Editing a nanobody against dynein light chain

Our target is dynein light chain from Taeniidae: MAFGDVRRHSTGYSGTRWPPTRVIIRITDMTEEMQKMAVNTASDALESCHKLGDIAAFIKKSFDVQLYSGWMCVVGRSFGSQVTHQIQHYIYFFIRDLAILLWKCD

Our starting nanobody, numbered sequentially rather than by an antibody scheme: QVQLQESGGGLVQPGGSLRLSCIASGRTSEIAWRGWFRQVPGKERTFVSGIRDKGDFTYYVNSVKGRFTISRDRAKNTVYLQMNSLKPEDTAVYYCAAFARGVPSFYWGQGTQVTVSS

Folding the sequences together gives this model.
């Protein structure tokens, strides 16, 4: 791929490219593997749920079980936020036109 | 709704190998993800490895990368954890978990003991 393909380009999660097309990671201190878990969990939530609150609950519940409790999630199209979070436990990203904030507090 | 049955735990010497199996039954079409957790007495259950039902993504905690491999056999509804180069610090009860689209969203197996000792 030439100069015009410098933006991130997904070939599926089996390749080396990250993040997938339609995902924009704005701010995070997570490891790349945790970012992948967040994006994949959000993708599954979008396939399973229609209401924004249900999408947030799906993501939070998945993370509470997989990575200890205390996770919080906000999903919307436009919002401001200010949160306290544990180091390496914060991500703000878009999947399609949805903004997703996911973080762990004490 | 979803039942999980683990097997393959046991006693092994350091440097040895074990393969854990997790068979799913019930409403297995609802499973989005399966994985392995482990618990040492007196400590919280911690994530070890996971695999997305679509098979396009696997995840490992750093302490097991390069030593453990998660895989699945879709025909048997079974997820495996191949554990190589085992260390005493891998000693724990290993639990299979499934995250499903229904309520409740998470299901657990009964656990299988893995002991790495001389």
């Amino acid at each position: 791929m030439a100069f015009g393909d410098v933006r991130r380009h997904s070939t599926g999660y089996s390749g080396t490219r990250w993040p997938p097309t339609r995902v924009i990671i704005r701010i995070t201190d997570m490891t790349e593997e945790m970012q992948k878990m967040a994006v994949n969990t959000a993708s599954d939530a979008l396939e399973s749920c229609h209401k924004l609150g249900d999408i947030a609950a799906f993501i939070k519940k998945s993370f509470d079980v997989q990575l200890y409790s205390g996770w919080m999630c906000v999903v919307g199209r436009s919002f401001g936020s200010q949160v306290t979070h544990q180091i390496q436990h914060y991500i703000y990203f878009f999947i399609r036109d949805l903004a997703i904030l996911l973080w762990k507090c004490d | 709704q979803v039942q999980l049955q683990e097997s393959g735990g046991g006693l092994v010497q350091p440097g040895g190998s074990l393969r854990l199996s997790c068979i799913a039954s019930g409403r297995t079409s609802e499973i989005a993800w399966r994985g392995w957790f482990r618990q040492v007495p007196g400590k919280e259950r911690t994530f070890v490895s996971g695999i997305r039902d679509k098979g396009d993504f696997t995840y490992y905690v750093n302490s097991v990368k390069g030593r453990f491999t998660i895989s699945r056999d879709r025909a048997k509804n079974t997820v495996y954890l191949q554990m190589n180069s085992l260390k005493p610090e891998d000693t724990a009860v290993y639990y299979c978990a499934a995250f499903a689209r229904g309520v409740p969203s998470f299901y657990w197996g009964q656990g299988t003991q893995v002991t790495v000792s001389s």

Every structure and outcome here is a computed prediction, and none comes from an experiment.

1. We begin with Y59F/F99L/R101M. The binder's Y59, in CDR2, rests on target E33 and M37. In CDR3, F99 lies against target F58 and S62, and R101 hydrogen-bonds to target S48. The mutant is expected to reduce affinity, so the starting design remains the current lead. Its placement is too uncertain to show new contacts, and we cannot divide the blame among the edits.

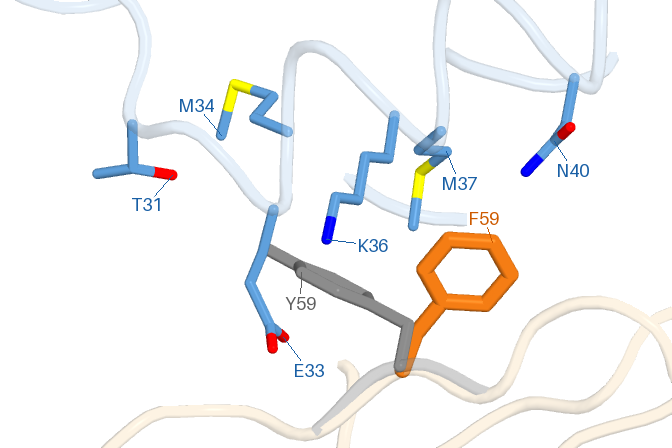
Y59F laid onto the earlier pose near target E33 and M37, with the old side chain gray, the new one orange and target residues blue. Here and below, any dashes link polar atoms that lie close in one sampled model; the text counts only contacts that most of the models share.

2. Next comes W33L/K54R/Y59A. W33 in CDR1 touches target Q66, K54 in CDR2 forms a salt bridge with target E47, and Y59 meets target E33 and M37. This combination is predicted to be very harmful, and no reliable pose emerges. Removing two aromatic side chains may cost too much contact surface, though neither edit is isolated.

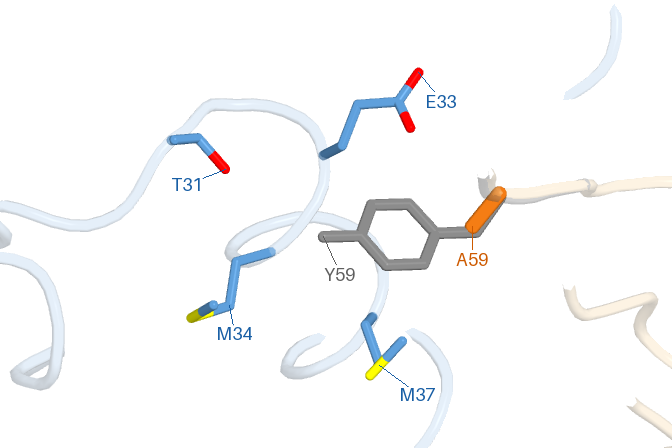
Y59A laid onto the earlier pose, beside target E33, M34 and M37.

3. F99Q puts an amide in place of the ring that meets target F58 and S62. We expect it to reduce affinity. The new contacts are unresolved, but a flexible, polar glutamine is plausibly a poor partner for the target's phenylalanine.

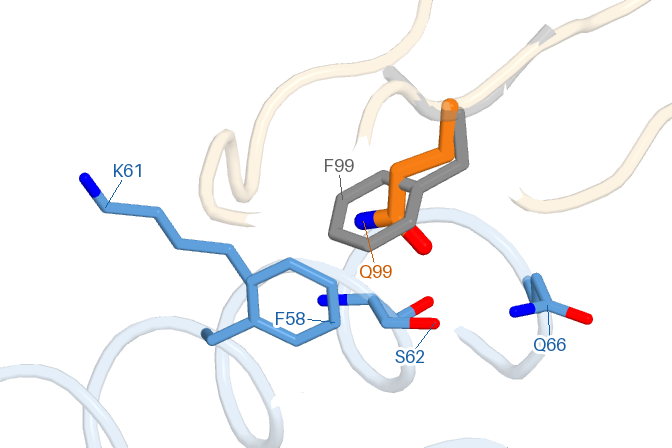
F99Q laid onto the earlier pose, facing target F58, K61 and S62.

4. R52N/F57H/Y59F lies entirely in CDR2. R52 hydrogen-bonds to target N40 and pairs with target D44, F57 leans on target K36 and N40, and Y59 covers target E33 and M37. The set is predicted to be harmful, leaving the pose uncertain. Shorter reach at 52, a more polar ring at 57 or the missing hydroxyl at 59 could each contribute.

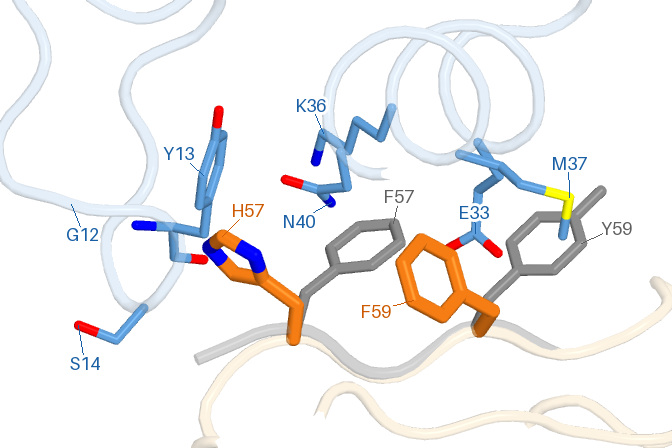
F57H/Y59F laid onto the earlier pose, near target E33, K36, M37 and N40.

5. F57Y adds a hydroxyl to the ring lying against target K36 and N40. It is expected to reduce affinity sharply. We have no dependable pose to explain why; perhaps the hydroxyl crowds the target helix or is buried without a partner.

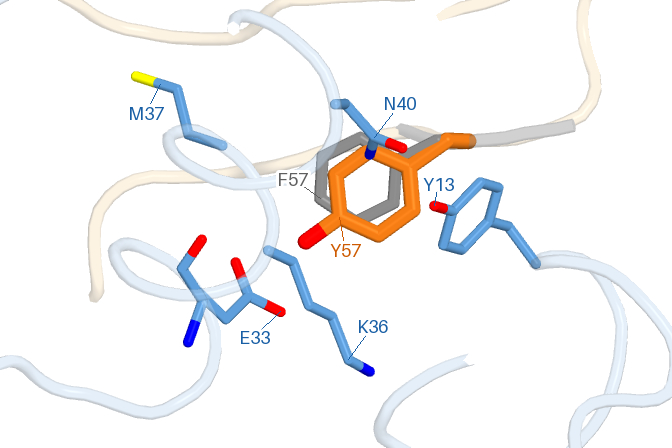
F57Y laid onto the earlier pose, alongside target K36, M37 and N40.

6. Now take Y59F alone, which removes the hydroxyl from the ring over target E33 and M37. The prediction is that it is harmful. Its contacts cannot be assigned, but since the ring survives, we can infer that the hydroxyl matters, possibly for hydrogen bonding.

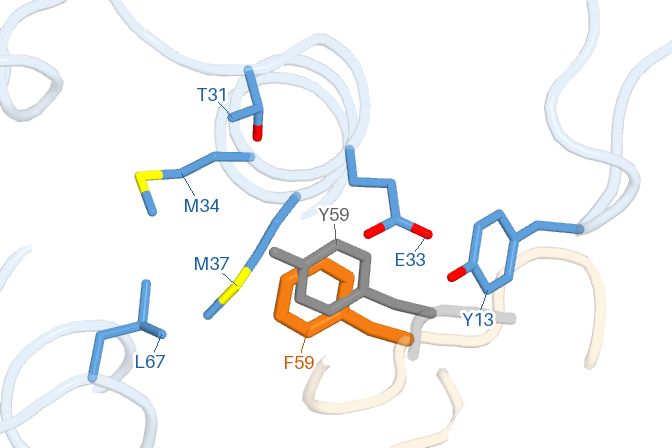
Y59F with target E33, M34, M37 and L67.

7. K54R exchanges one positive side chain for another at the salt bridge to target E47. The swap is expected to reduce affinity, and the nanobody has no well-defined placement. In this setting, keeping the charge is apparently insufficient, and arginine's larger head may be harder to accommodate.

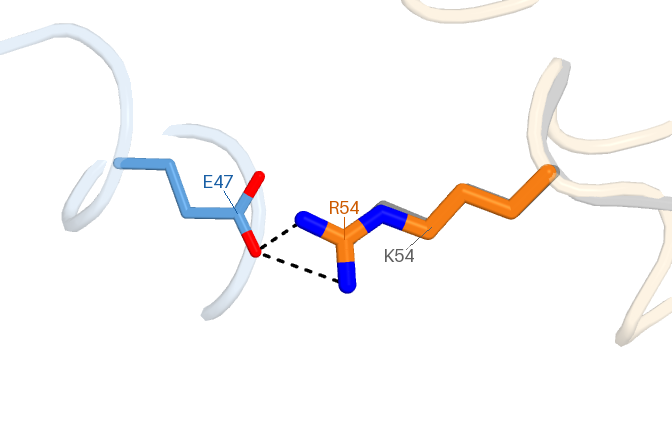
K54R with target E47.

8. F99W enlarges the CDR3 ring that sits against target F58 and S62. This is predicted to be strongly harmful. Without a trustworthy pose, we can only suspect that tryptophan is too bulky for the spot.

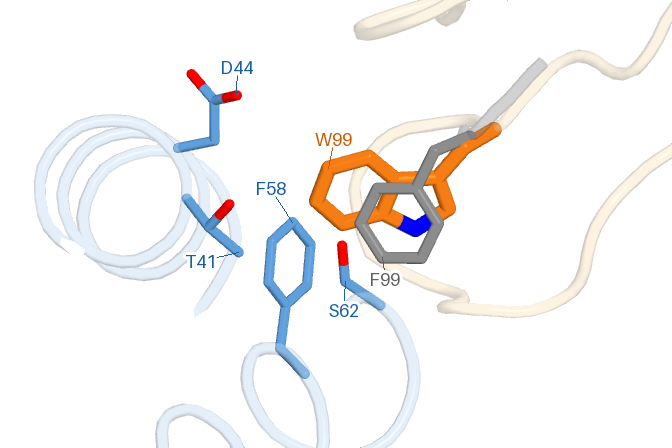
F99W among target T41, D44, F58 and S62.

9. R52W/F57Y/F106P spans two loops. R52 engages target N40 and D44, F57 touches target K36 and N40, and F106 in CDR3 rests on target S62 and V65. Together the edits are expected to reduce affinity, with no clear pose. F57Y is a suspect, although it fares worse alone, so the effects may not simply add.

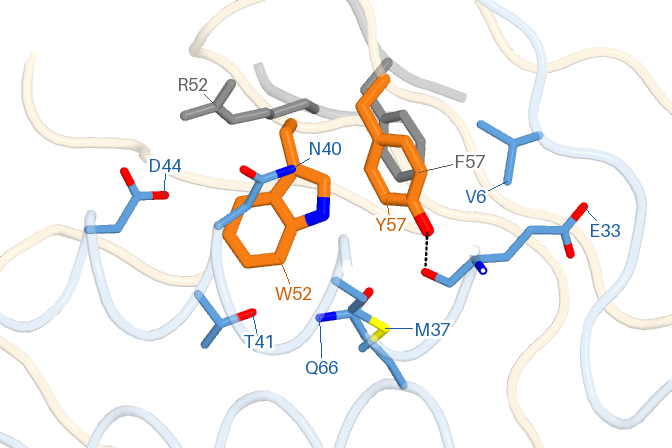
R52W/F57Y near target M37, N40, T41 and D44.

10. In A32S/R52M/Y59M, the CDR1 alanine that grazes target D44 becomes serine. Methionines replace R52, the partner of target N40 and D44, and Y59, which touches target E33 and M37. The mutant is predicted to be very harmful, and the starting design is still the current lead. No contacts can be trusted, but methionine offers neither arginine's charge nor tyrosine's ring and hydroxyl, which may matter.

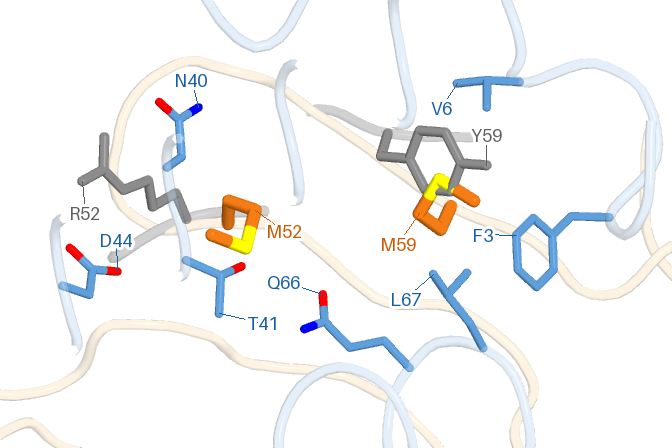
R52M/Y59M near target N40, T41, D44 and Q66.

11. G55N adds a side chain at a CDR2 position with no consistent target contact. It is expected to enhance affinity, and this mutant becomes the current lead. N55 only brushes target Y13, but the pose shifts: binder Y59 gains a hydrogen bond to target N40, while binder F57 loses its contact there. The benefit may therefore be indirect, with asparagine favoring a different loop shape from flexible glycine.

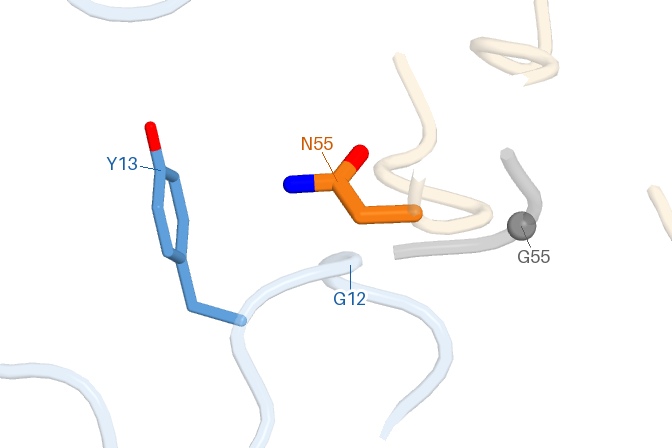
G55N beside target G12 and Y13.

12. With G55N carried forward, F99S shortens a side chain that now touches target F58, K61 and S62. We expect it to reduce affinity greatly. The pose becomes uncertain, probably because a small, polar serine cannot cover the surface that the ring does.

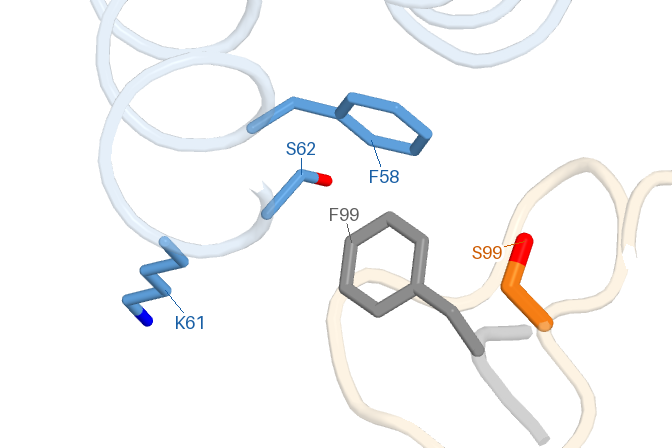
F99S opposite target F58, K61 and S62.

13. F99L offers that same target patch, F58, K61 and S62, a branched hydrocarbon in place of the ring. The edit is predicted to be harmful and is dropped. In a shifted pose, L99 keeps only target F58, although binder F106 picks up target S62. Considering glutamine, tryptophan and serine too, the position seems to favor phenylalanine's size and flat shape as well as its hydrophobicity.

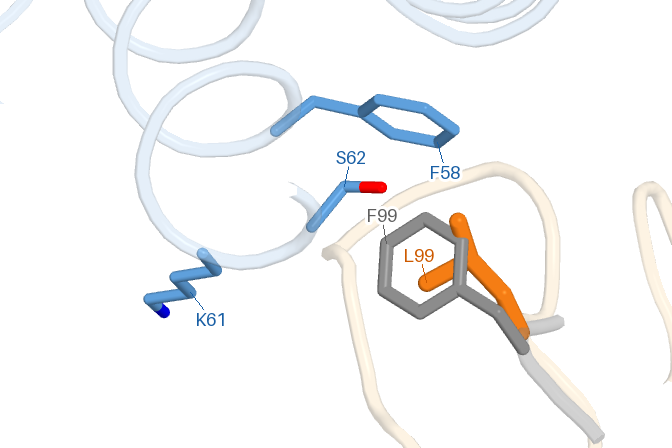
F99L opposite target F58, K61 and S62.

14. R52Y puts a neutral aromatic residue where arginine hydrogen-bonds to target N40 and forms a salt bridge with target D44. Predicted to be helpful, it joins G55N in the current lead. Y52 lies against target M37 and N40 and hydrogen-bonds to target T41 and the M37 backbone. As the pose moves, binder K54 gains a salt bridge to target D44 and a hydrogen bond to target S43, and binder N55 bonds to target N40. Hydrogen bonds from binder Y59 to target N40 and from the binder's Y60 backbone to target E33 disappear. Tyrosine likely suits this helix by combining packing with hydrogen bonding, while the nearby lysine takes over the charge pairing.

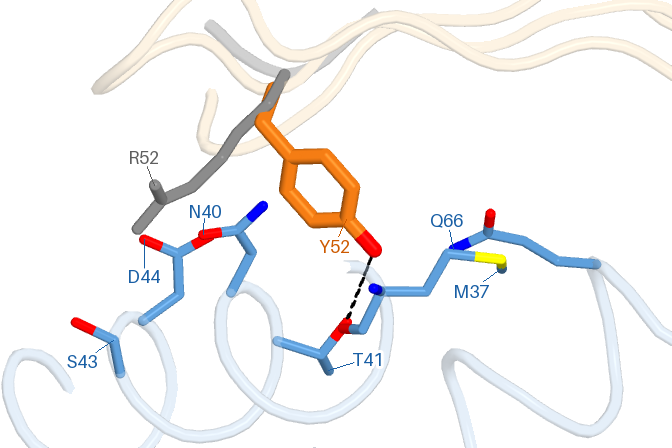
R52Y among target M37, N40, T41 and D44.

15. Consider K54R/V103H/F106V. K54 contacts target S43, D44 and E47; in CDR3, V103 has no regular partner and F106 touches target S62 and V65. The trio is expected to enhance affinity, and all three edits enter the current lead. R54 keeps both salt bridges and lies along target N40 and S43, losing the S43 hydrogen bond. H103 makes no lasting contact, and V106 retains only target V65. Binder W33 gains a hydrogen bond to target S62 and contact with V65, and binder F47 meets target Q66. Against that, binder Y52 and Y59 lose hydrogen bonds to the target's M37 backbone and Q66, respectively, and binder W108 leaves target V65. No single edit earns the credit. Since K54R alone is predicted to harm the starting design, its effect may depend on its neighbors, or the other edits may outweigh it.

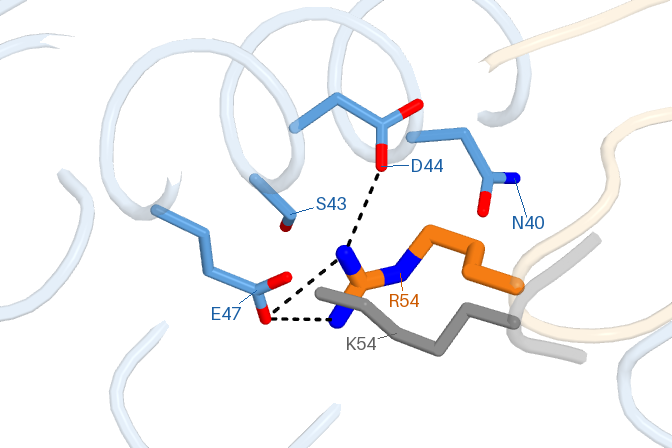
K54R with target N40, S43, D44 and E47.

16. F99L/G102P/P104A reworks CDR3. F99 touches target F58, K61 and S62, G102 has no stable contact, and P104 rests on target F58 while its backbone hydrogen-bonds to target K61. The mutant is predicted to be harmless, with affinity about unchanged, so the current lead stays. L99 meets target F58 and S62, P102 skims target S48, C49 and F58, and A104 touches target F58 and K61 without the hydrogen bond. Elsewhere, the binder's N55 backbone bonds to target S14, and binder F57 loses target E33. The accompanying edits, or those already carried forward, may offset leucine's earlier cost.

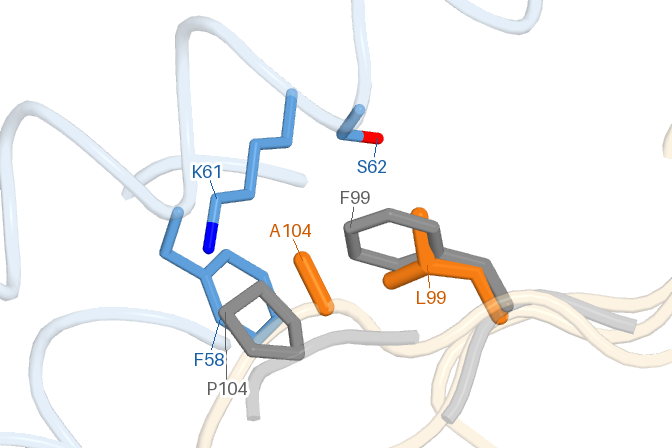
F99L/P104A beside target F58, K61 and S62.

17. W33T/R54Y/F99D alters all three CDRs. W33 contacts target S62, V65 and Q66, R54 pairs with target D44 and E47, and F99 covers target F58, K61 and S62. It is expected to reduce affinity severely, and the current lead stands. No credible pose remains. Losing two aromatic side chains and a positive charge, while placing an acid near target F58, plausibly weakens several patches at once.

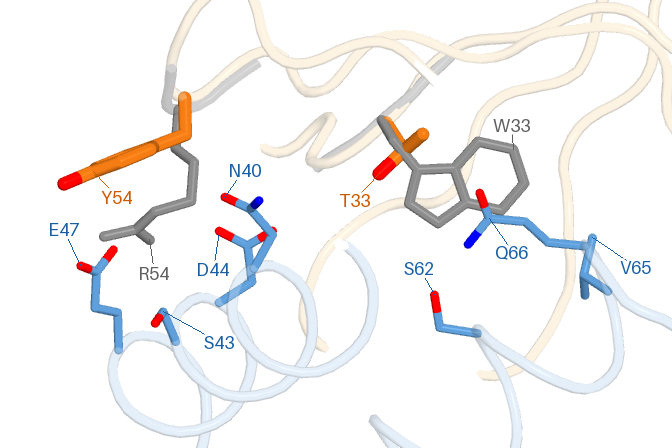
W33T/R54Y laid onto the earlier pose, near target D44, E47, S62, V65 and Q66.

The best design overall is mutant 15, carrying R52Y/K54R/G55N/V103H/F106V. Its interface is confidently modelled, and together these edits are expected to enhance affinity greatly over the start.

Here is its sequence: QVQLQESGGGLVQPGGSLRLSCIASGRTSEIAWRGWFRQVPGKERTFVSGIYDRNDFTYYVNSVKGRFTISRDRAKNTVYLQMNSLKPEDTAVYYCAAFARGHPSVYWGQGTQVTVSS

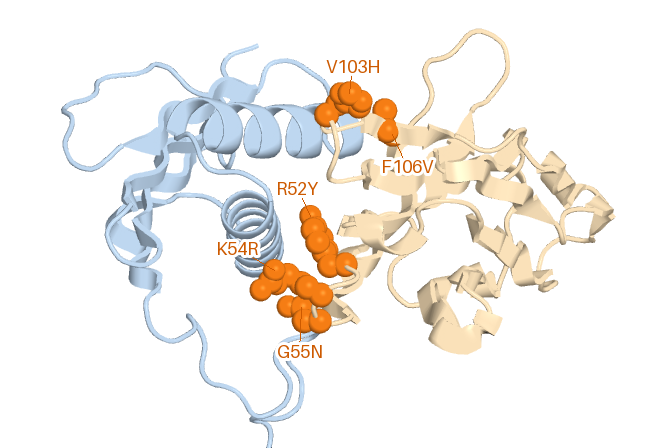
The whole final complex, with the target pale blue, the binder pale orange and side chains that differ from the start as orange spheres.

So what does this target want? Along the target helix from E33 to S48, the predictions favor an aromatic CDR2 with well-placed polar groups. Binder Y52 hydrogen-bonds to target T41 and reaches across to Q66, binder N55 bonds to target N40, and binder F57 and Y59 cover target E33 and M37. The target's acids are met by positive side chains: binder R54 at D44 and E47, binder R101 at D44, and the binder's framework K65 at E33.

Along the target helix from F58 to Q66, the predictions favor mostly hydrophobic packing. Binder F99 and P104 sit against target F58 and K61, while binder W33, F37, F47 and V106 cover the patch at target V65 and Q66.

On the binder, the predictions argue against polar residues or tryptophan at 99, where leucine is tolerated only in one combination. They also disfavor adding a hydroxyl at 57 or removing one at 59, at least in the starting design. Even an edit as conservative as K54R has to be judged together with its neighbors.